# Reading a minibinder's interface with NADH-quinone oxidoreductase subunit C

A loop tryptophan, with leucines, a proline and other aromatic rings for company, marks this site on NADH-quinone oxidoreductase subunit C from Bacteroidota. The site also takes in a helical glutamate and a short strand near the C terminus.

Target sequence: MDNIQLTEFIKSIGKDIEIKEGRQYLEVTILPQNLIPLARQLRERDEAQFDYLFCLTGVDYGQDLGVIYHLRSTVHNHAIVLKTRTSDREQPQLPSVVELWKTADFHEREVYDLLGIRFSGHPDMRRLFLDNSWGYPLRKDYVDDINIVTK

Starting binder: GIHVESHADSDSVEQVVDWALEAIRYRRPRRPATKTRIYPFLIRDSNGDRYLVLVFVDDRGDKTIRVYEAQ

A model of the two together, with the target as the first chain:
């Protein structure tokens, strides 16, 4: 599908979505509670077949924390960017996509480790690189005079 | 060998990598593994931009460096 066809398709299956043209990809923003139903249809519907998650990035927007997913179909060779975010900075939680894309296992742990976002349904939600002496160093409001080195 | 994976797009990346590679001589790894050691650094450059730098050293001495912009 081209971006016009993808827009029409995603509007037909998504709830409370925002769609816009990005620099390279169509960008789809969805509320966390609607993420998994949409993502499952994107993976499983014959028209979509988004079988390849090739990037998963955590983001601190200042007020919100979020995740950006880059999805591609190896069958149709079309791609989109999927985004979701939460305003809960104290106990941020987003649904895990690991049941849909197994490669998300490591990347969700990376996001938890560095940004402190927990992924509900993840089979092994624990820190990946940093020990518990660290907070979440990729957060915009991270303050740690012990571990920061100025050069 | 040395492999750098940057998640940041900045001229400072080379400087923070060079500093981190020298600094591991004097640091203990924070998450030791049987095969791979991890040395985490949070570095602020002269412009105030912050970088998380992770140096991974395998049991052969080969290094991979991951660099994240922390802002």
């Amino acid at each position: 599908m081209d971006n016009i066809q993808l827009t029409e398709f995603i509007k037909s299956i998504g709830k409370d979505i925002e769609i816009k043209e990005g620099r390279q990809y169509l960008e789809v923003t969805i509320l966390p509670q609607n993420l998994i139903p949409l993502a499952r249809q994107l993976r499983e519907r014959d028209e979509a077949q988004f079988d390849y998650l090739f990037c998963l990035t955590g983001v601190d927007y200042g007020q919100d924390l979020g995740v950006i997913y880059h999805l591609r179909s190896t069958v149709h060779n079309h791609a989109i960017v999927l985004k979701t975010r939460t305003s809960d900075r104290e106990q941020p939680q987003l649904p895990s996509v690991v049941e849909l894309w197994k490669t998300a296992d490591f990347h969700e742990r990376e996001v938890y480790d560095l940004l402190g976002i927990r992924f509900s349904g993840h089979p092994d939600m624990r820190r990946l690189f940093l020990d518990n002496s660290w907070g979440y160093p990729l957060r915009k409001d991270y303050v740690d005079d012990i571990n920061i080195v100025t050069k | 060998g040395i492999h750098v994976e940057s998640h940041a797009d900045s001229d400072s990346v080379e400087q923070v990598v060079d500093w981190a590679l020298e600094a591991i001589r004097y640091r203990r790894p924070r998450r030791p593994a049987t095969k791979t050691r991890i040395y985490p650094f949070l570095i602020r450059d002269s412009n105030g931009d912050r970088y998380l730098v992770l140096v991974f050293v395998d049991d052969r001495g080969d290094k991979t460096i991951r660099v994240y912009e922390a802002q």

All structures and binding outcomes here are computed, reflecting a model's assessment of the interface rather than measurements.

That tryptophan is the target's Trp134, and the 71-residue binder meets it with a β-sheet. In the text, residues numbered above 100 belong to the target and the rest to the binder. Each variant is made from, and compared with, the current lead, initially the starting binder.

## Arg50Thr and Phe56Lys

Binder Arg50 hydrogen-bonds to the backbone of target Arg139 and Tyr142, while Phe56 rests against Phe129. The predicted effect is neutral, and the lead stays. Neither replacement holds a steady contact, and the Arg66 salt bridge to Glu110 also goes, suggesting that these interactions are dispensable here.

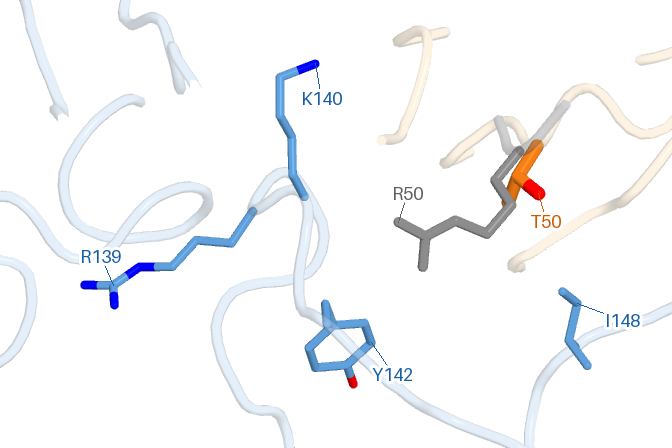
Arg50Thr, with the old side chain gray, the new one orange, and target Arg139, Lys140, Tyr142 and Ile148 blue. Throughout, dashed lines are the polar contacts of just the one model drawn; the text goes by what most predictions agree on, which may be fewer bonds.

## Leu42Phe and Asp45Ala

Leu42, on the binder's second strand, sits among target Trp134, Tyr142 and Ile148; Asp45 only grazes Lys151. Predicted binding is essentially unchanged. Phe42 trades Trp134 for Pro137 and Asp144 and adds a backbone bond to Asn147, so gains and losses may cancel.

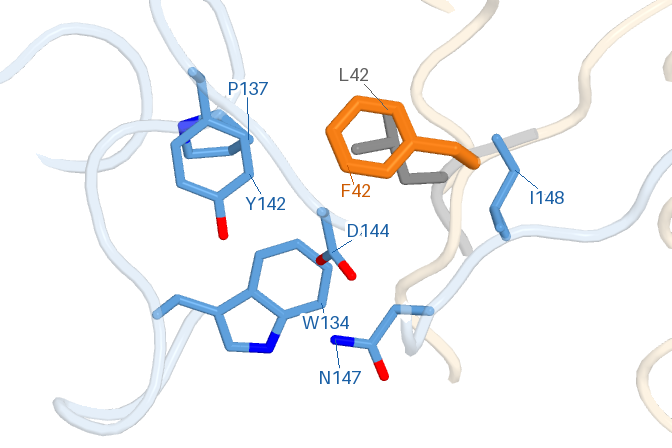
Leu42Phe among target Trp134, Pro137, Tyr142 and Ile148.

## Leu42Phe and Arg44Val

The same leucine mutation now accompanies one at Arg44, which lies against target Ile148 and pairs its backbone with Val149 and Lys151. The predicted effect is again neutral, so neither is kept. Val44 loses Ile148 but preserves both backbone bonds, which need no particular side chain.

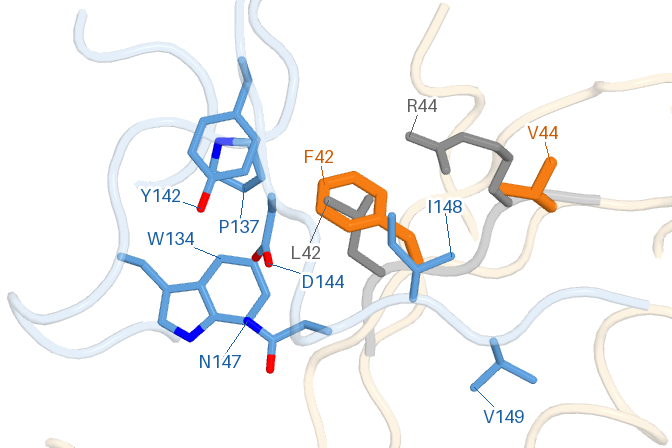
Leu42Phe and Arg44Val beside target Trp134, Tyr142, Ile148 and Val149.

## Trp19Glu and Gln71Asn

Trp19, on the binder's helix, touches target Val149 and Lys151, and the terminal Gln71 brushes Lys140. Together the mutations have a positive predicted effect, and this variant becomes the current lead. Glu19 stays against Lys151, Asn71 bonds through its backbone to Lys140, and Phe41 reaches Val149, although Arg44 loses its backbone bonds. Either the new terminal bond or an acid beside the lysine could be helping.

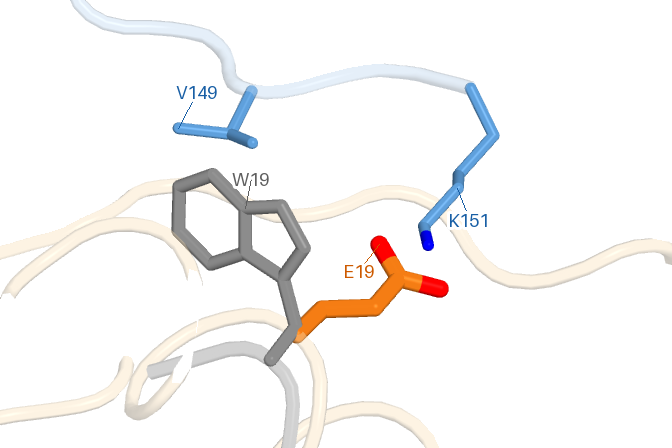
Trp19Glu beside target Val149 and Lys151.

## Arg44Met and Tyr68His

Arg44 now only skims target Val149, whereas Tyr68, on the fourth strand, hydrogen-bonds to Glu110 and nestles against it, Leu114 and Leu138. The predicted effect is strongly negative. His68 retains only Leu138, and Met44 makes little contact. The tyrosine is the likelier loss, since the shorter histidine appears unable to span both the leucines and the carboxylate.

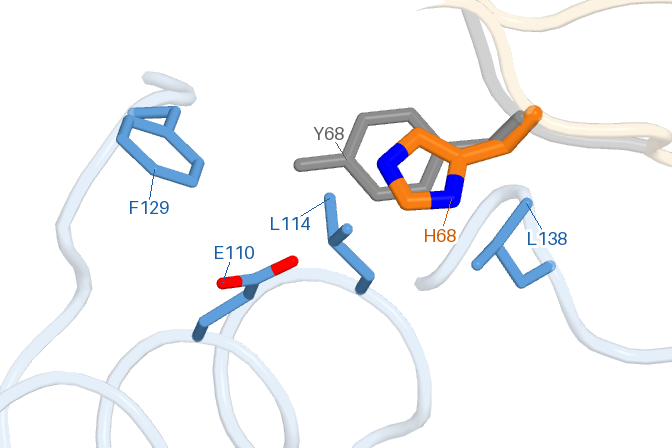
Tyr68His with target Glu110, Leu114, Phe129 and Leu138.

## Pro40Tyr and Leu42Ile

Binder Pro40 lies against target Leu130 and Trp134, sharing the tryptophan with Leu42. This pair is strongly negative for predicted binding. The binder can no longer be placed reliably, so there are no contacts to interpret. A bulky ring or a β-branched side chain might disturb the fit around Trp134.

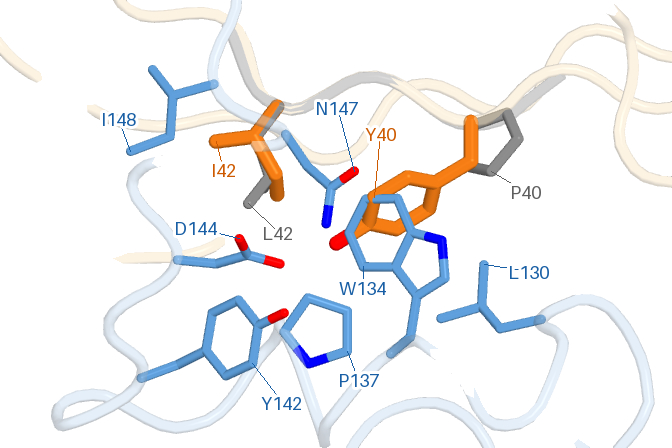
Pro40Tyr and Leu42Ile laid onto the lead's pose, near target Leu130, Trp134 and Tyr142.

## Lys63Gln and Glu69Met

On the fourth strand, Lys63 has no lasting target contact and Glu69 scarcely reaches Leu138. The prediction is neutral. Both replacements remain peripheral, which probably explains the indifference, although Ala70 settles onto Leu138.

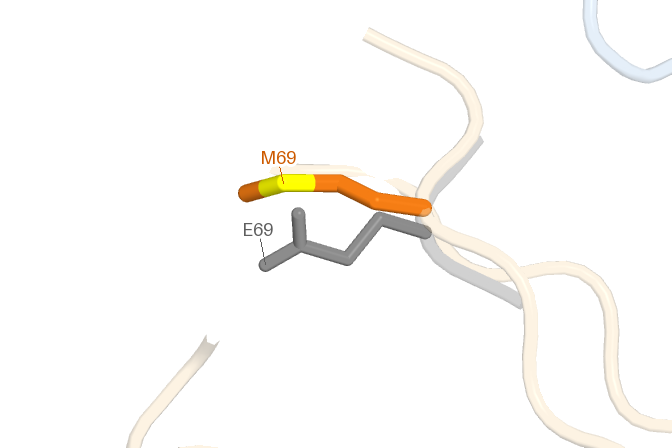
Glu69Met, with no target residue near enough to draw.

## Leu42Trp and Ala70Phe

Leu42 occupies its niche by target Trp134, Tyr142 and Ile148, while Ala70 sits at the fringe of Pro137 and Leu138. Enlarging both has a strongly negative predicted effect. No dependable pose emerges; crowding is plausible, but either ring could be responsible.

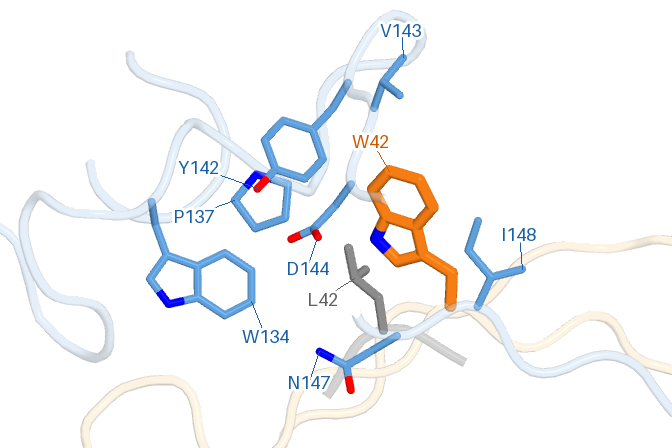
Leu42Trp among target Trp134, Pro137, Tyr142 and Ile148.

## Glu19Trp and Ile38Pro

Glu19 touches target Lys151, and Ile38, in the loop before the second strand, leans on Phe129. The predicted effect is positive, and both mutations pass into the current lead alongside Asn71. The new residues keep the same partners, while Arg27 gains Val149, Leu42 gains Asp144 and Arg44 regains Ile148. Proline may stiffen the loop and seat the following strand, though its contribution cannot be separated from the returning tryptophan's.

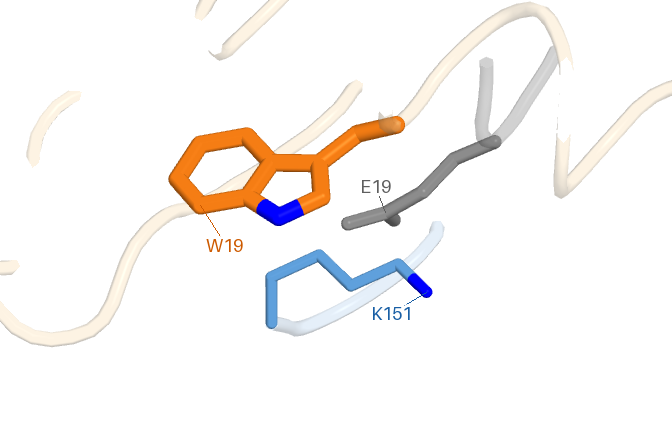
Glu19Trp beside target Lys151.

## Pro38Tyr and Arg66Val

Pro38 contacts target Phe129, and Arg66 forms a salt bridge with Glu110. Replacing them is strongly negative in the prediction. Tyr38 shifts to Leu130 and Asp131, Pro40 loses Leu130, and Val66 has no steady partner. Because the salt bridge disappears harmlessly in the first variant, the rearranged loop is the more tempting explanation, though not an established one.

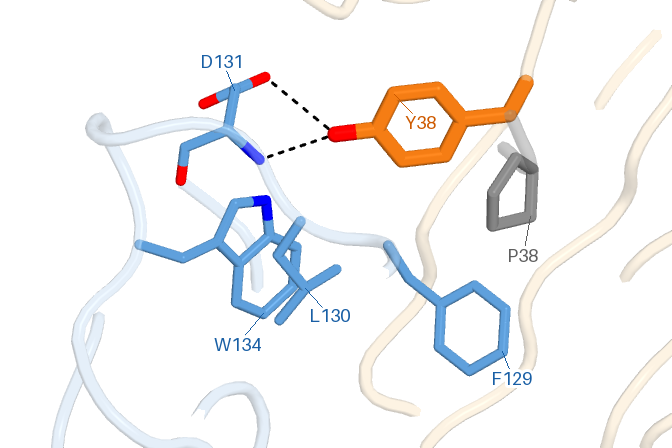
Pro38Tyr with target Phe129, Leu130, Asp131 and Trp134.

## Arg27Ala and Tyr68Arg

Arg27 reaches from a binder loop to target Val149; Tyr68 spans Glu110, Leu114 and Leu138. The predicted effect is large and negative. Ala27 loses its contact, and Arg68 keeps only Leu138, forming no salt bridge with Glu110. As with histidine, the missing combination of ring and hydroxyl probably matters.

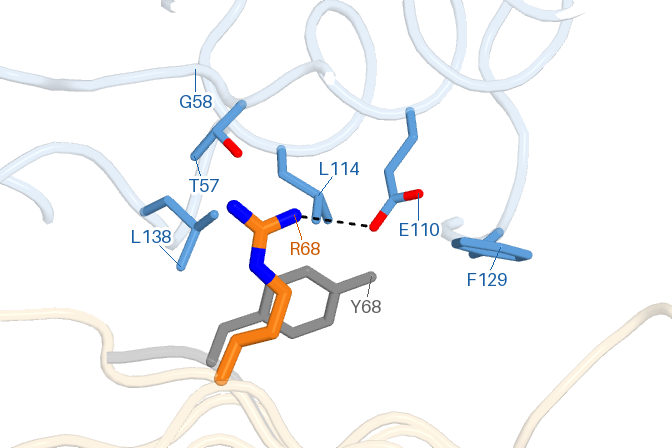
Tyr68Arg near target Glu110, Leu114, Phe129 and Leu138.

## Arg27Gly and Arg60Asn

Of these two loop arginines, only Arg27 steadily touches the target, at Val149. Their replacement has a negative predicted effect. That contact disappears, and Leu42 loses both Asp144 and its backbone bond to Asn147. Arg27 may help hold the target's strand in place, although Arg60Asn could also contribute.

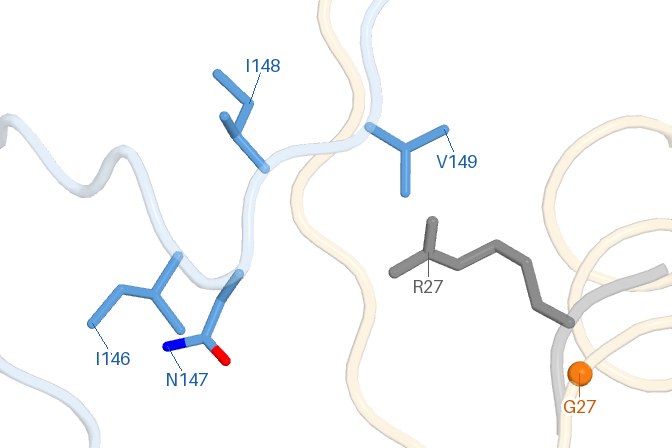
Arg27Gly beside target Ile146, Asn147, Ile148 and Val149.

## Leu42Tyr and Asp45Tyr

Leu42 now contacts target Trp134, Tyr142, Asp144 and Ile148, while Asp45 hardly meets Lys151. The prediction comes out negative. Tyr42 gains Pro137 but gives up Asp144 and the Asn147 bond. Tyr45 lies against Lys151, whose salt bridge to binder Glu22 is lost. The added packing apparently fails to repay the polar interactions.

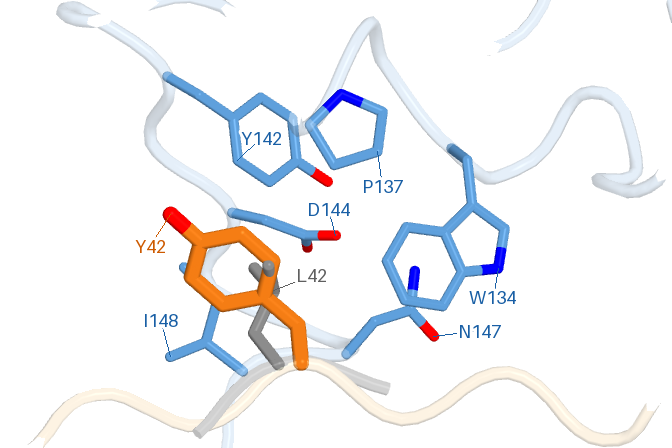
Leu42Tyr among target Trp134, Tyr142, Asp144 and Asn147.

## Asp45Trp and Ala70Pro

Both binder residues are marginal, Asp45 near target Lys151 and Ala70 near Pro137 and Leu138. The effect on predicted binding is strongly negative. Trp45 and Pro70 engage Lys151 and Leu138 respectively, but the Glu22 salt bridge and the Arg27 contact vanish. A ring at position 45 may again compete for the lysine, or proline may strain the binder's tail.

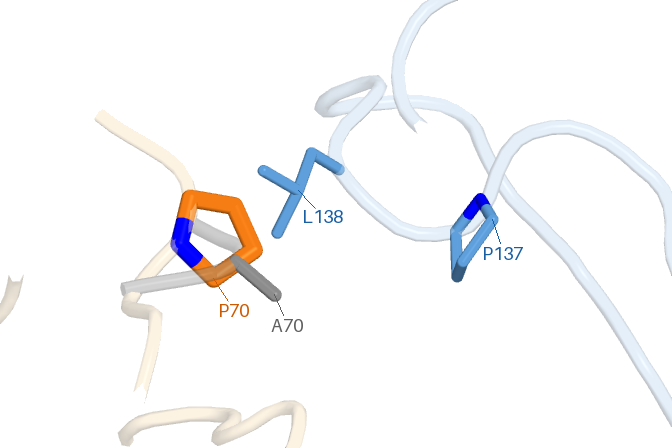
Ala70Pro beside target Pro137 and Leu138.

## Trp19Asp and Glu22Asp

These helix residues share target Lys151, Trp19 through packing and Glu22 through a salt bridge. Here the predicted effect is negative. Neither aspartate holds the lysine, and backbone bonds to Asn147 and Val149 are lost. The charge is suitable, but the side chains seem too short.

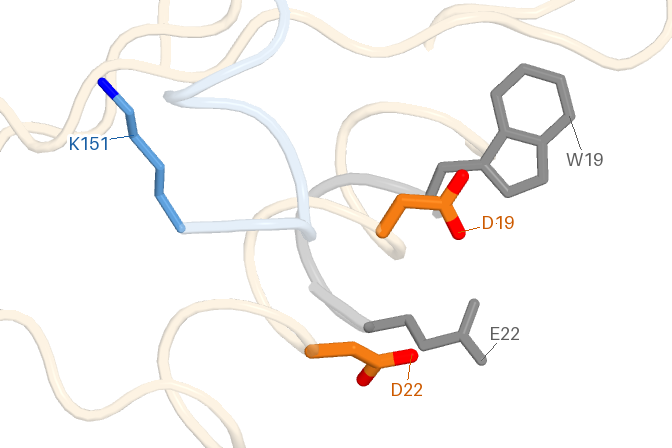
Trp19Asp and Glu22Asp near target Lys151.

## Glu22Asp and Pro38Leu

Glu22 pairs with target Lys151, while Pro38 sits against Phe129. Mutating both gives a strongly negative prediction. Leu38 still touches Phe129, but Asp22 misses the lysine, and Arg27 and Leu42 lose contacts. A shorter acid and a looser loop could each play a part.

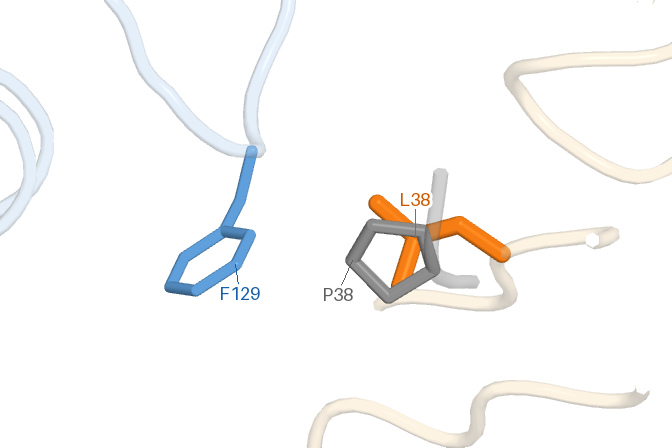
Pro38Leu beside target Phe129.

## Leu52Val and Asn71Trp

Leu52, on the third strand, contacts target Leu114, Trp134, Pro137 and Leu138; Asn71 bonds to Lys140. The predicted effect is strongly negative. Trp71 preserves that backbone bond, whereas Val52 falls short of Leu114 and Trp134. An underfilled hydrophobic centre is the likeliest cause.

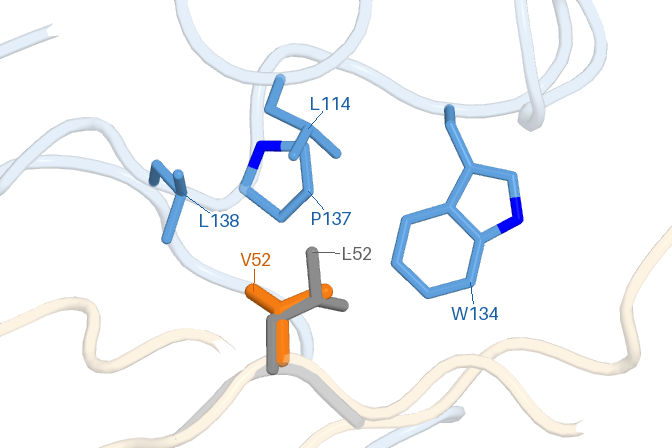
Leu52Val among target Leu114, Trp134, Pro137 and Leu138.

## Arg50Glu and Glu69Arg

Arg50 bonds to the target backbone at Arg139 and Tyr142, and Glu69 grazes Leu138. Swapping their charges is neutral for predicted binding, and the lead stands. Glu50 merely brushes Ile148, Arg69 stays peripheral, and Asn71 loses its Lys140 bond. These hydrogen bonds therefore seem to contribute little.

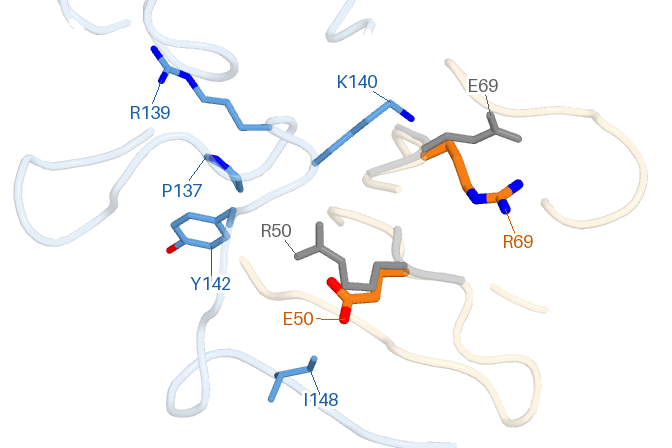
Arg50Glu and Glu69Arg near target Arg139, Lys140, Tyr142 and Ile148.

## Glu22Arg and Leu54Gly

Glu22 supplies the salt bridge to target Lys151, and Leu54 meets Phe129 from the third strand. The predicted effect is heavily negative, with no trustworthy pose to inspect. Arginine could repel the lysine, while glycine removes a hydrophobic side chain and may destabilize the sheet.

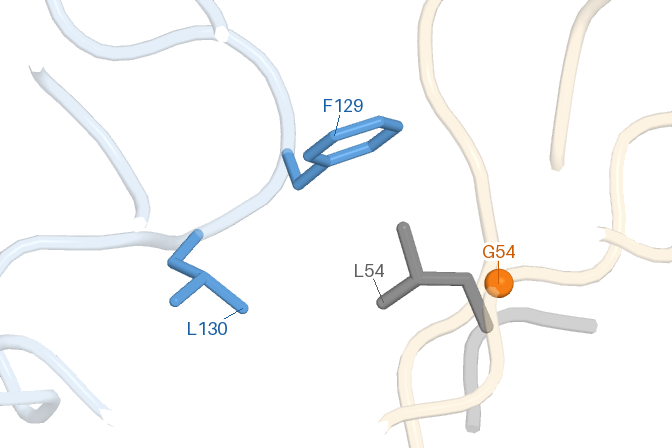
Leu54Gly beside target Phe129 and Leu130.

## Ile38Pro and Gln71Asn in the complex

The best design overall comes from the Glu19Trp and Ile38Pro variant: GIHVESHADSDSVEQVVDWALEAIRYRRPRRPATKTRPYPFLIRDSNGDRYLVLVFVDDRGDKTIRVYEAN

With Trp19 restored, it differs from the start only by Ile38Pro and Gln71Asn, neither tested alone. Its predicted binding is far better than the starting binder's, and its interface is modelled with confidence.

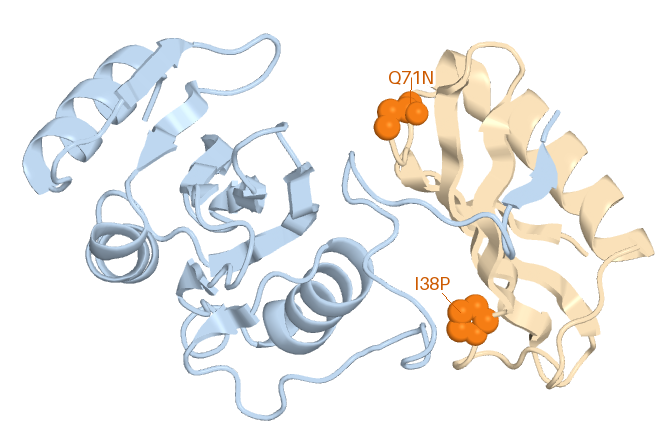
The final complex, with the target pale blue, the binder pale orange, and binder Pro38 and Asn71 as orange spheres.

## What this target wants from a binder

The predictions favor a closely fitted hydrophobic centre, with binder Pro40, Leu42 and Leu52 around target Trp134, and Pro38 and Leu54 against Phe129. Beside it, Tyr68 offers a ring to Leu114 and Leu138 and a hydrogen bond to Glu110. Along the target's C-terminal stretch, they favor backbone pairing through binder positions 42, 44 and 46, a long side chain at 27 against Val149, and Trp19 with a glutamate at 22 around Lys151.

Positions 50, 56, 63 and 69 appear tolerant, and 42 accepts phenylalanine in the starting background. Because the mutations come in pairs, individual warnings remain inferences. The predictions argue against shrinking 27, 52 or 54, replacing Tyr68 or either interface proline, and shortening or reversing the acid at 22. They also disfavor isoleucine, tyrosine or tryptophan at 42, large rings at 45, and phenylalanine or proline at 70.